# Side-chain replacements in a nanobody against Sigma-70 region 2

The site on Sigma-70 region 2 from Christensenella poses a problem of mixed chemistry. Its helices expose aliphatic and aromatic groups beside charged and polar ones, so a binder must cover nonpolar surface while compensating the polar groups it takes away from water.

All structures and binding effects described here are computed, and none is measured.

Target sequence: MDRGVYVNETKQQDKSKFFTQLCEPVIGSLYAYIRKNSNPSFLCNDIYQTTLMLAYENINSLRDEKKFKSWIFTIGRREIVRFNKRYKKEFFIDDVFPERSENLIPRDADIRSLEEQILLEEEKEKVARWLSRLSAADKQFLKYYYYDERTYAEISDIMHIKQGTLRVMHHRILKRLEKIAKGDEYGK

Starting nanobody: QVQLVESGGGLVQAGGSLRLSCAASGSVSSIFRAGWYRQAPGKQREVVATSDYFGSTNYADSVKGRFTISRDNDKNTVDLQMNNLKPEDTADYYCRARIVLDDGSLSDYWGQGTQVTVSS

Folding the sequences together gives this model.
Amino acid sequence: MDRGVYVNETKQQDKSKFFTQLCEPVIGSLYAYIRKNSNPSFLCNDIYQTTLMLAYENINSLRDEKKFKSWIFTIGRREIVRFNKRYKKEFFIDDVFPERSENLIPRDADIRSLEEQILLEEEKEKVARWLSRLSAADKQFLKYYYYDERTYAEISDIMHIKQGTLRVMHHRILKRLEKIAKGDEYGK
Amino acid sequence: QVQLVESGGGLVQAGGSLRLSCAASGSVSSIFRAGWYRQAPGKQREVVATSDYFGSTNYADSVKGRFTISRDNDKNTVDLQMNNLKPEDTADYYCRARIVLDDGSLSDYWGQGTQVTVSS
Repeated sequence: MDRGVYVNETKQQDKSKFFTQLCEPVIGSLYAYIRKNSNPSFLCNDIYQTTLMLAYENINSLRDEKKFKSWIFTIGRREIVRFNKRYKKEFFIDDVFPERSENLIPRDADIRSLEEQILLEEEKEKVARWLSRLSAADKQFLKYYYYDERTYAEISDIMHIKQGTLRVMHHRILKRLEKIAKGDEYGK
Repeated sequence: QVQLVESGGGLVQAGGSLRLSCAASGSVSSIFRAGWYRQAPGKQREVVATSDYFGSTNYADSVKGRFTISRDNDKNTVDLQMNNLKPEDTADYYCRARIVLDDGSLSDYWGQGTQVTVSS
């Protein structure tokens, strides 16, 4: 047993440095692989970040550093499949409600409160702080939908994204905003 | 294509604080590594603080305990909180980042700098 490796640095700093060194030569190709295989394409950053987090959390199970690239790509491939599949399963919506399909997002009380706050003038500084934590594409969608009052059909033409994908994107953005708003409410 | 833009510099009294911010724009997917460097007139550029994606940080001995680097991977920003500033901290401060681009390539970028002046 080698207790000398517990020197003055924290175990988290050592793990982070070790992982970063292994990851740097492959991070660009990993991102490119995930981007090419994300469907819809906006899942890319979530899949990428989740892949890195899972790899980081599990790096101590890697027995041979020379296998790091194949190991992290295996994690990436699994997360690609899981995200793409879950996304389609959770948001497969038949065409029962075509005119009001943009309202097929589950509207619990928390989501309704969030949507009301997005539109209220007196909340706009708070909403601006929330929006500052979103990607440019997500902010642009929210602008079109809530402030410009465009339909999914109109946004689909502007952003070149199919309406079904926009509905799922919308739900994901609202869940992300819900988490951000809850964090802001607790002062964190 | 990719730009690193620093802000937050200026004139401050000794013992004061400043927060520098570095924002990456353009075809940026993520900042893999980032750091702040500084250069006083007539001197070589030196590392002040670095941060990797998963939170490992390193600081120059001269700033340890006074400066804190932080990053926001969702907004692609890297900040340097500078407390208890001393006249010897006077320099041009530069952001450097190793960035994963949208096409998957990995490259280093430098910002154009922001001036910090600490008066006694």

Numbering is sequential along each chain, rather than by an antibody scheme. Each design is built on, and compared with, the best design so far.

## Design 1: Asp102→Trp

Asp102→Trp in CDR3 is superior to the starting nanobody by the score and is carried forward. Aspartate makes a backbone hydrogen bond to target Arg35, whereas tryptophan here lies against target Gln140 and Met159. Binder Ser56 also gains contact with target Lys17. The broad indole ring probably buries surface that a short carboxylate cannot.

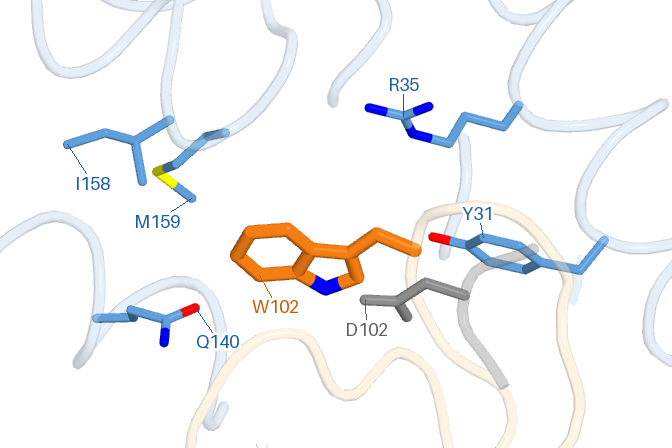
Asp102→Trp near target Arg35, Gln140 and Met159, with the old side chain gray, the new one orange and target residues blue. Here and below, any dashes link polar atoms that lie close in one sampled model; the text counts only contacts that most of the models share.

## Design 2: Gly104→Leu

With Gly104→Leu in CDR3, the design is far inferior by the score, so glycine stays. Glycine only grazes target Gly28, Ser29, Tyr31 and Ala32, and the leucine variant cannot be placed reliably. There may be no room for a side chain, or the loop may need glycine's backbone freedom.

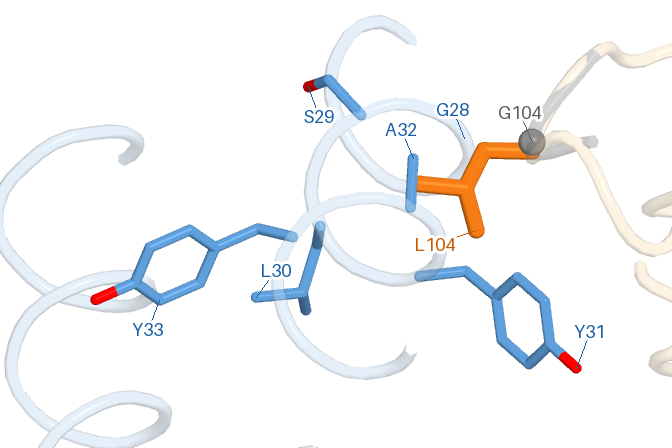
Gly104→Leu, overlaid on the earlier pose, near target Gly28, Ser29, Tyr31 and Ala32.

## Design 3: Arg33→Phe

Arg33→Phe in CDR1 scores as inferior and is dropped. Arginine rests against target Glu24 and forms a salt bridge with it, while phenylalanine finds no lasting partner. Binder Ser56 also loses its contact with target Lys17. A rigid aromatic ring seems a poor exchange beside this carboxylate.

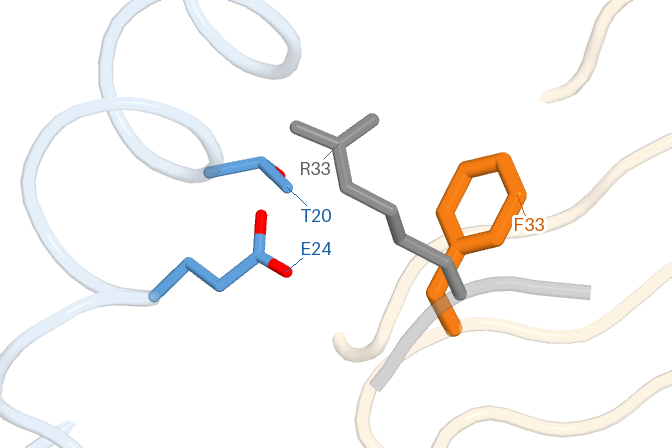
Arg33→Phe with target Thr20 and Glu24.

## Design 4: Ser29→Ala

By the score, Ser29→Ala in CDR1 is far superior, and it joins Trp102 in the best design so far. Both side chains touch target Tyr31, and binder Trp102 now also leans on target Arg35. Removing the hydroxyl plausibly spares the cost of burying a polar group against the tyrosine ring.

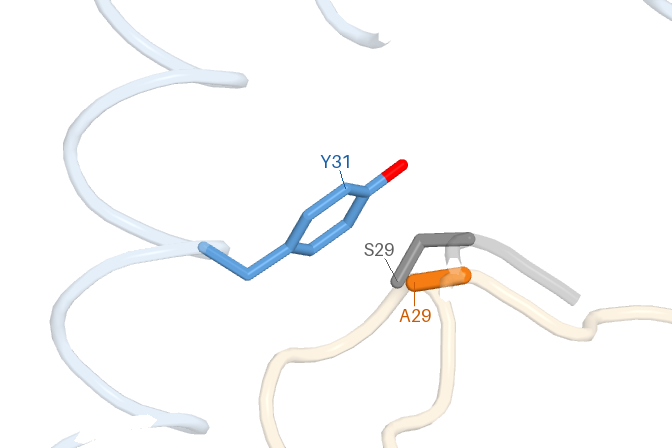
Ser29→Ala beside target Tyr31.

## Design 5: Ser107→Asn

Ser107→Asn in CDR3 leaves the score about level and is not adopted. Neither residue engages the target consistently, so the replacement probably just exchanges one water-facing polar group for another.

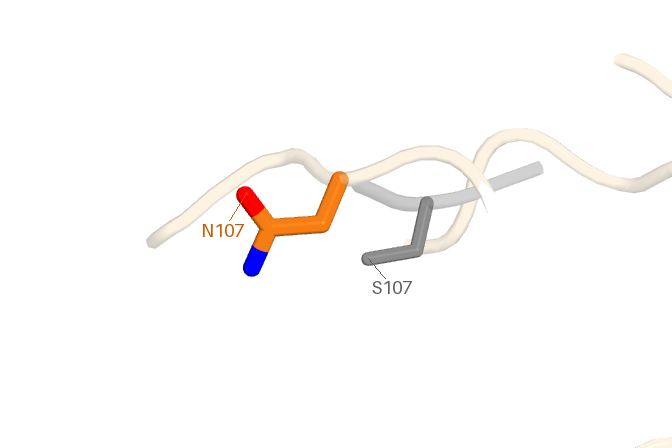
Ser107→Asn, with no target residue close enough to draw.

## Design 6: Ser56→Tyr

The CDR2 replacement Ser56→Tyr is roughly equivalent by the score, and serine remains. Serine hydrogen-bonds to target Gln13 and meets target Ser16 through packing and a backbone hydrogen bond. Tyrosine instead lies across target Gln13, Ser16 and Lys17. Binder Phe54 gains contact with target Thr20 and Cys23, but binder Asp52 loses its hydrogen bond to target Ser16. Added packing and lost hydrogen bonds appear to cancel.

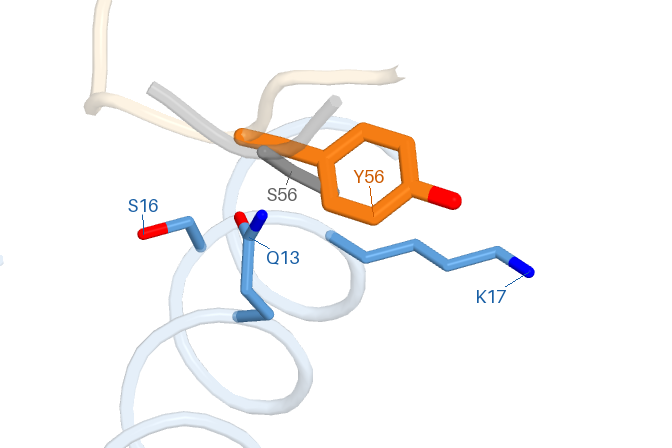
Ser56→Tyr with target Gln13, Ser16 and Lys17.

## Design 7: Phe32→Gln

Phe32→Gln in CDR1 proves far inferior by the score and is discarded. The phenyl ring covers target Thr20, Cys23, Glu24 and Ile27, along one helix face. With glutamine, no dependable model of the complex emerges. A flexible polar amide presumably cannot stand in for that flat nonpolar surface.

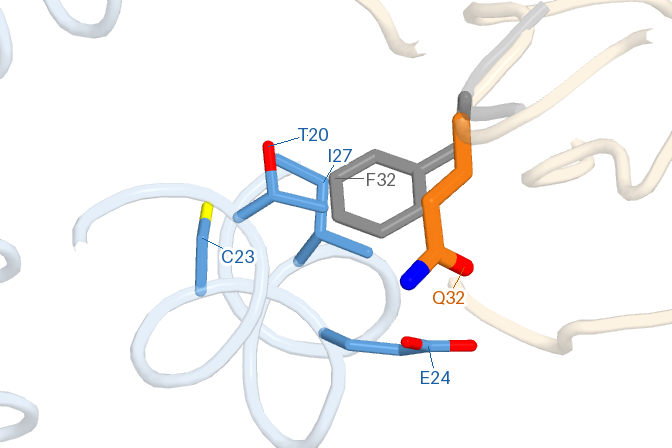
Phe32→Gln, overlaid on the earlier pose, with target Thr20, Cys23, Glu24 and Ile27.

## Design 8: Thr57→Leu

The score is essentially unchanged by Thr57→Leu in CDR2, which is not kept. Leucine preserves the backbone hydrogen bond to target Gln13 but loses the one from threonine's hydroxyl, while binder Phe54 picks up target Cys23. The hydroxyl therefore seems dispensable.

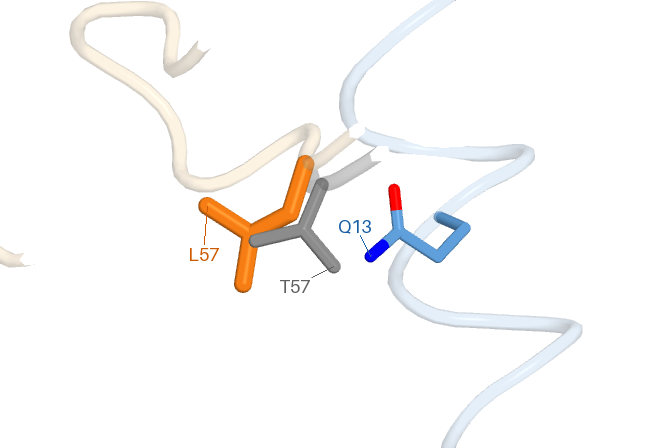
Thr57→Leu beside target Gln13.

## Design 9: Gly55→Leu/Ser56→Tyr/Trp102→Leu

Together, Gly55→Leu/Ser56→Tyr/Trp102→Leu are inferior by the score, and none is retained. Binder Leu55 makes a backbone hydrogen bond to target Gln13, which glycine only brushes. Binder Tyr56 again trades hydrogen bonds for packing against target Gln13, Ser16 and Lys17.

In the best design so far, Trp102 rests on target Tyr31 and Arg35 and has a backbone hydrogen bond to the latter. Leucine keeps all of this except the packing against Arg35. That loss may matter, but the replacements cannot be judged separately.

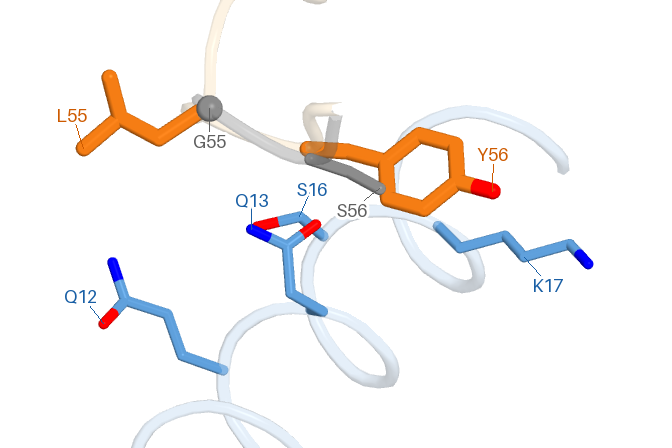
Ser56→Tyr and Gly55→Leu with target Gln12, Gln13, Ser16 and Lys17.

## Design 10: Trp102→Asp

The reversion Trp102→Asp is far inferior by the score, so tryptophan stays. Aspartate retains the backbone hydrogen bond to target Arg35 but gives up packing against both that residue and target Tyr31. Although a carboxylate might seem a natural partner for arginine, this surface apparently favors coverage by a large ring.

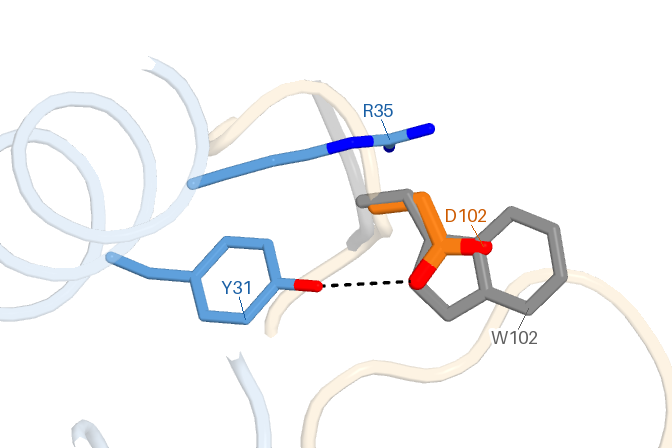
Trp102→Asp with target Tyr31 and Arg35.

## Design 11: Phe54→Tyr

Phe54→Tyr in CDR2 gives a far inferior score and is set aside. Phenylalanine sits among target Phe19, Leu52, Met53 and Tyr56, whereas the variant's placement is uncertain. Only a hydroxyl is added, which suggests that this hydrophobic cluster lacks the space or a hydrogen-bond partner for it.

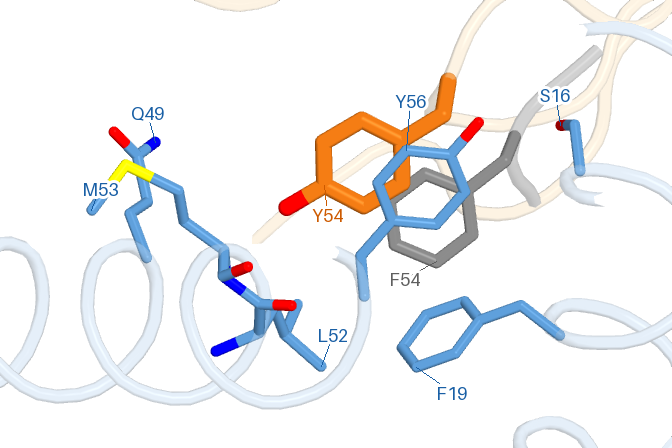
Phe54→Tyr among target Phe19, Leu52, Met53 and Tyr56.

## Design 12: Ala29→Thr

By the score, Ala29→Thr in CDR1 is far inferior, and alanine is kept. Both residues contact target Tyr31, so the contacts alone do not explain the gap. Since serine also trails alanine, a hydroxyl may be unwelcome here, and threonine's branching could add crowding.

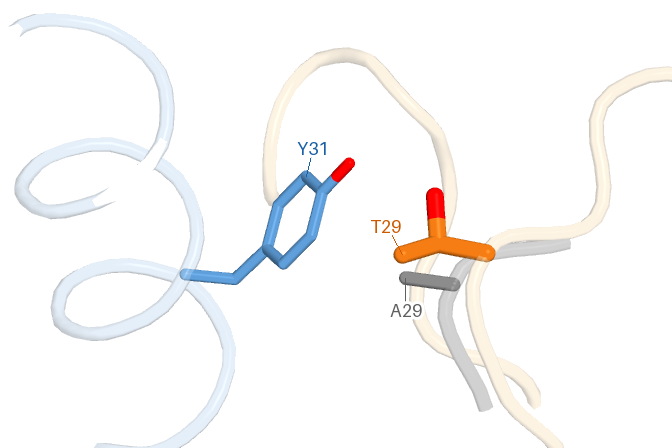
Ala29→Thr beside target Tyr31.

## Design 13: Arg33→Leu/Ser56→Ala/Leu101→Thr

Arg33→Leu/Ser56→Ala/Leu101→Thr is superior by the score and becomes the best design so far. Binder Leu33 gives up the salt bridge to target Glu24, only skimming that residue and Thr20. Binder Ala56 loses serine's hydrogen bond to target Gln13, but packs against Gln13 and Lys17 and keeps the backbone bond to target Ser16. In CDR3, position 101 has only glancing contact with target Tyr31 before and after.

No single replacement can take the credit. The salt bridge is dispensable in this combination, so its loss may not be the whole explanation for the Phe33 result.

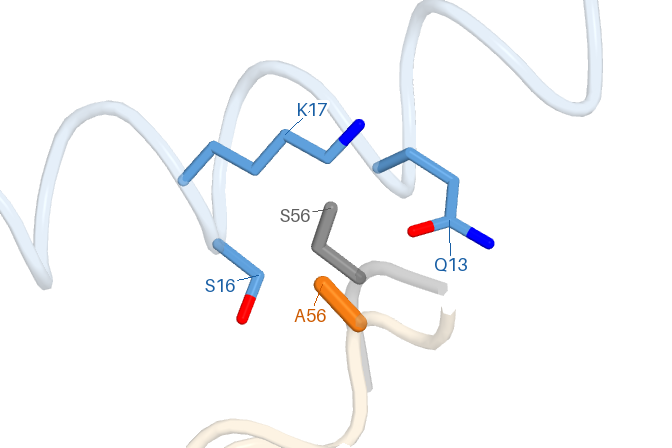
Ser56→Ala with target Gln13, Ser16 and Lys17.

## Design 14: Tyr53→Phe/Gly55→Tyr/Arg98→Tyr

The combination Tyr53→Phe/Gly55→Tyr/Arg98→Tyr scores as far inferior and is dropped. Beforehand, binder Tyr53 touches target Leu52, binder Gly55 just reaches target Ser16, and binder Arg98 forms a salt bridge with target Glu24. The variant has no trustworthy bound arrangement. Losing the remaining charge partner of Glu24 is one possible cause, as are bulk at position 55 and the missing hydroxyl at 53.

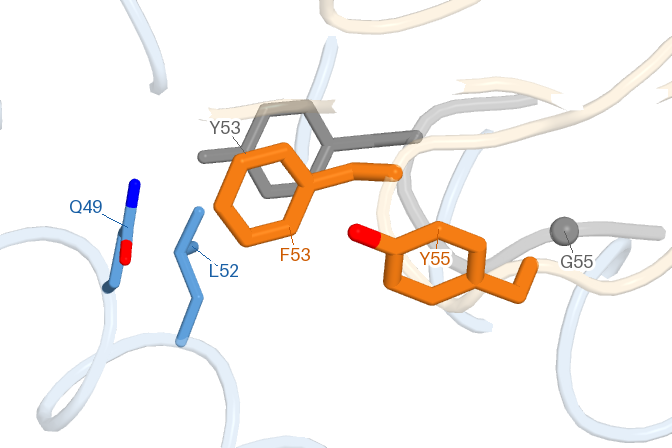
Tyr53→Phe and Gly55→Tyr with target Gln49 and Leu52.

## Design 15: Ala29→Met/Ser30→Met/Gly104→Thr

With Ala29→Met/Ser30→Met/Gly104→Thr, the design is far inferior by the score and is not carried forward. In its parent, Ala29 meets target Tyr31, Ser30 hydrogen-bonds to target Tyr48, and Gly104 grazes target Gly28, Ser29 and Ala32. The new complex is too uncertain for contacts to be assigned. Each replacement enlarges a small residue near the target, so crowding is plausible at any of them.

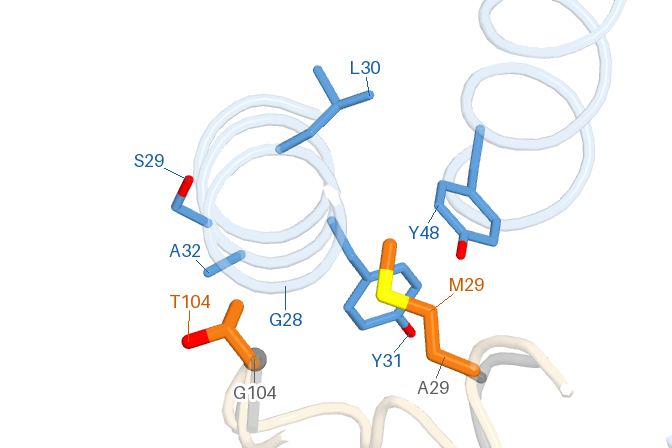
Gly104→Thr and Ala29→Met, overlaid on the earlier pose, near target Gly28, Tyr31, Ala32 and Tyr48.

## Design 16: Ser30→Glu

Ser30→Glu in CDR1 is far inferior by the score, leaving serine in place. Serine sits against target Tyr48 and hydrogen-bonds to it, while the glutamate variant settles into no convincing orientation. The longer, charged side chain probably cannot reproduce that close fit and may be costly to bury.

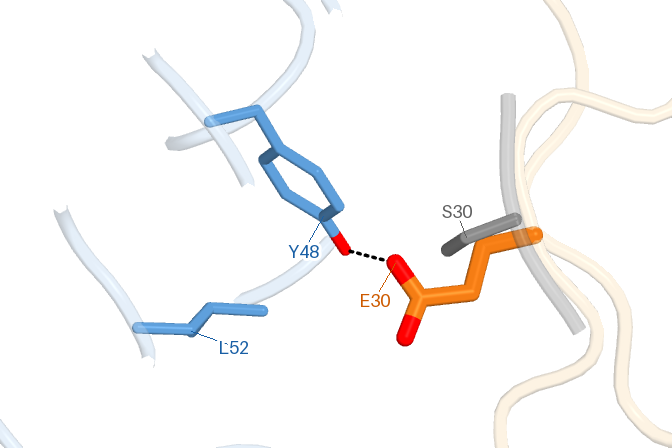
Ser30→Glu with target Tyr48 and Leu52.

## The resulting nanobody

Design 13 is the best overall, carrying Ser29→Ala/Arg33→Leu/Ser56→Ala/Leu101→Thr/Asp102→Trp. It is far superior to the starting nanobody by the score, and its interface is predicted with confidence.

Final sequence: QVQLVESGGGLVQAGGSLRLSCAASGSVASIFLAGWYRQAPGKQREVVATSDYFGATNYADSVKGRFTISRDNDKNTVDLQMNNLKPEDTADYYCRARIVTWDGSLSDYWGQGTQVTVSS

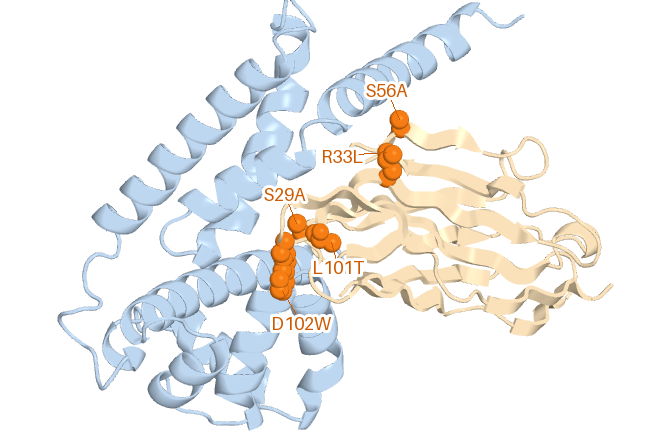
The final complex, with the target pale blue, the binder pale orange and side chains that differ from the start as orange spheres.

## What this target wants from a binder

The predictions favor an interface carried by aromatic side chains: binder Phe32 against the target helix from Thr20 to Ile27, Phe54 in the cluster around target Phe19 and Leu52, and Trp102 over target Tyr31 and Arg35. Beside these they favor small binder residues, namely nonpolar Ala29, hydrogen-bonding Ser30 and Gly104.

The best model also keeps binder Asp52 bonded to target Ser16 and Thr20, Arg98 paired with target Glu24, Tyr53 on target Leu52, and Val100 and Leu106 on target Ile27, though none of these is tested alone. Binder positions 56, 57 and 107 appear more tolerant, and leucine is accepted at 33 in combination with other replacements.

For predicted affinity, the things to avoid in the binder are added polarity at 32 or 54, a hydroxyl at 29, glutamate at 30, phenylalanine at 33, aspartate at 102 and bulk at 104.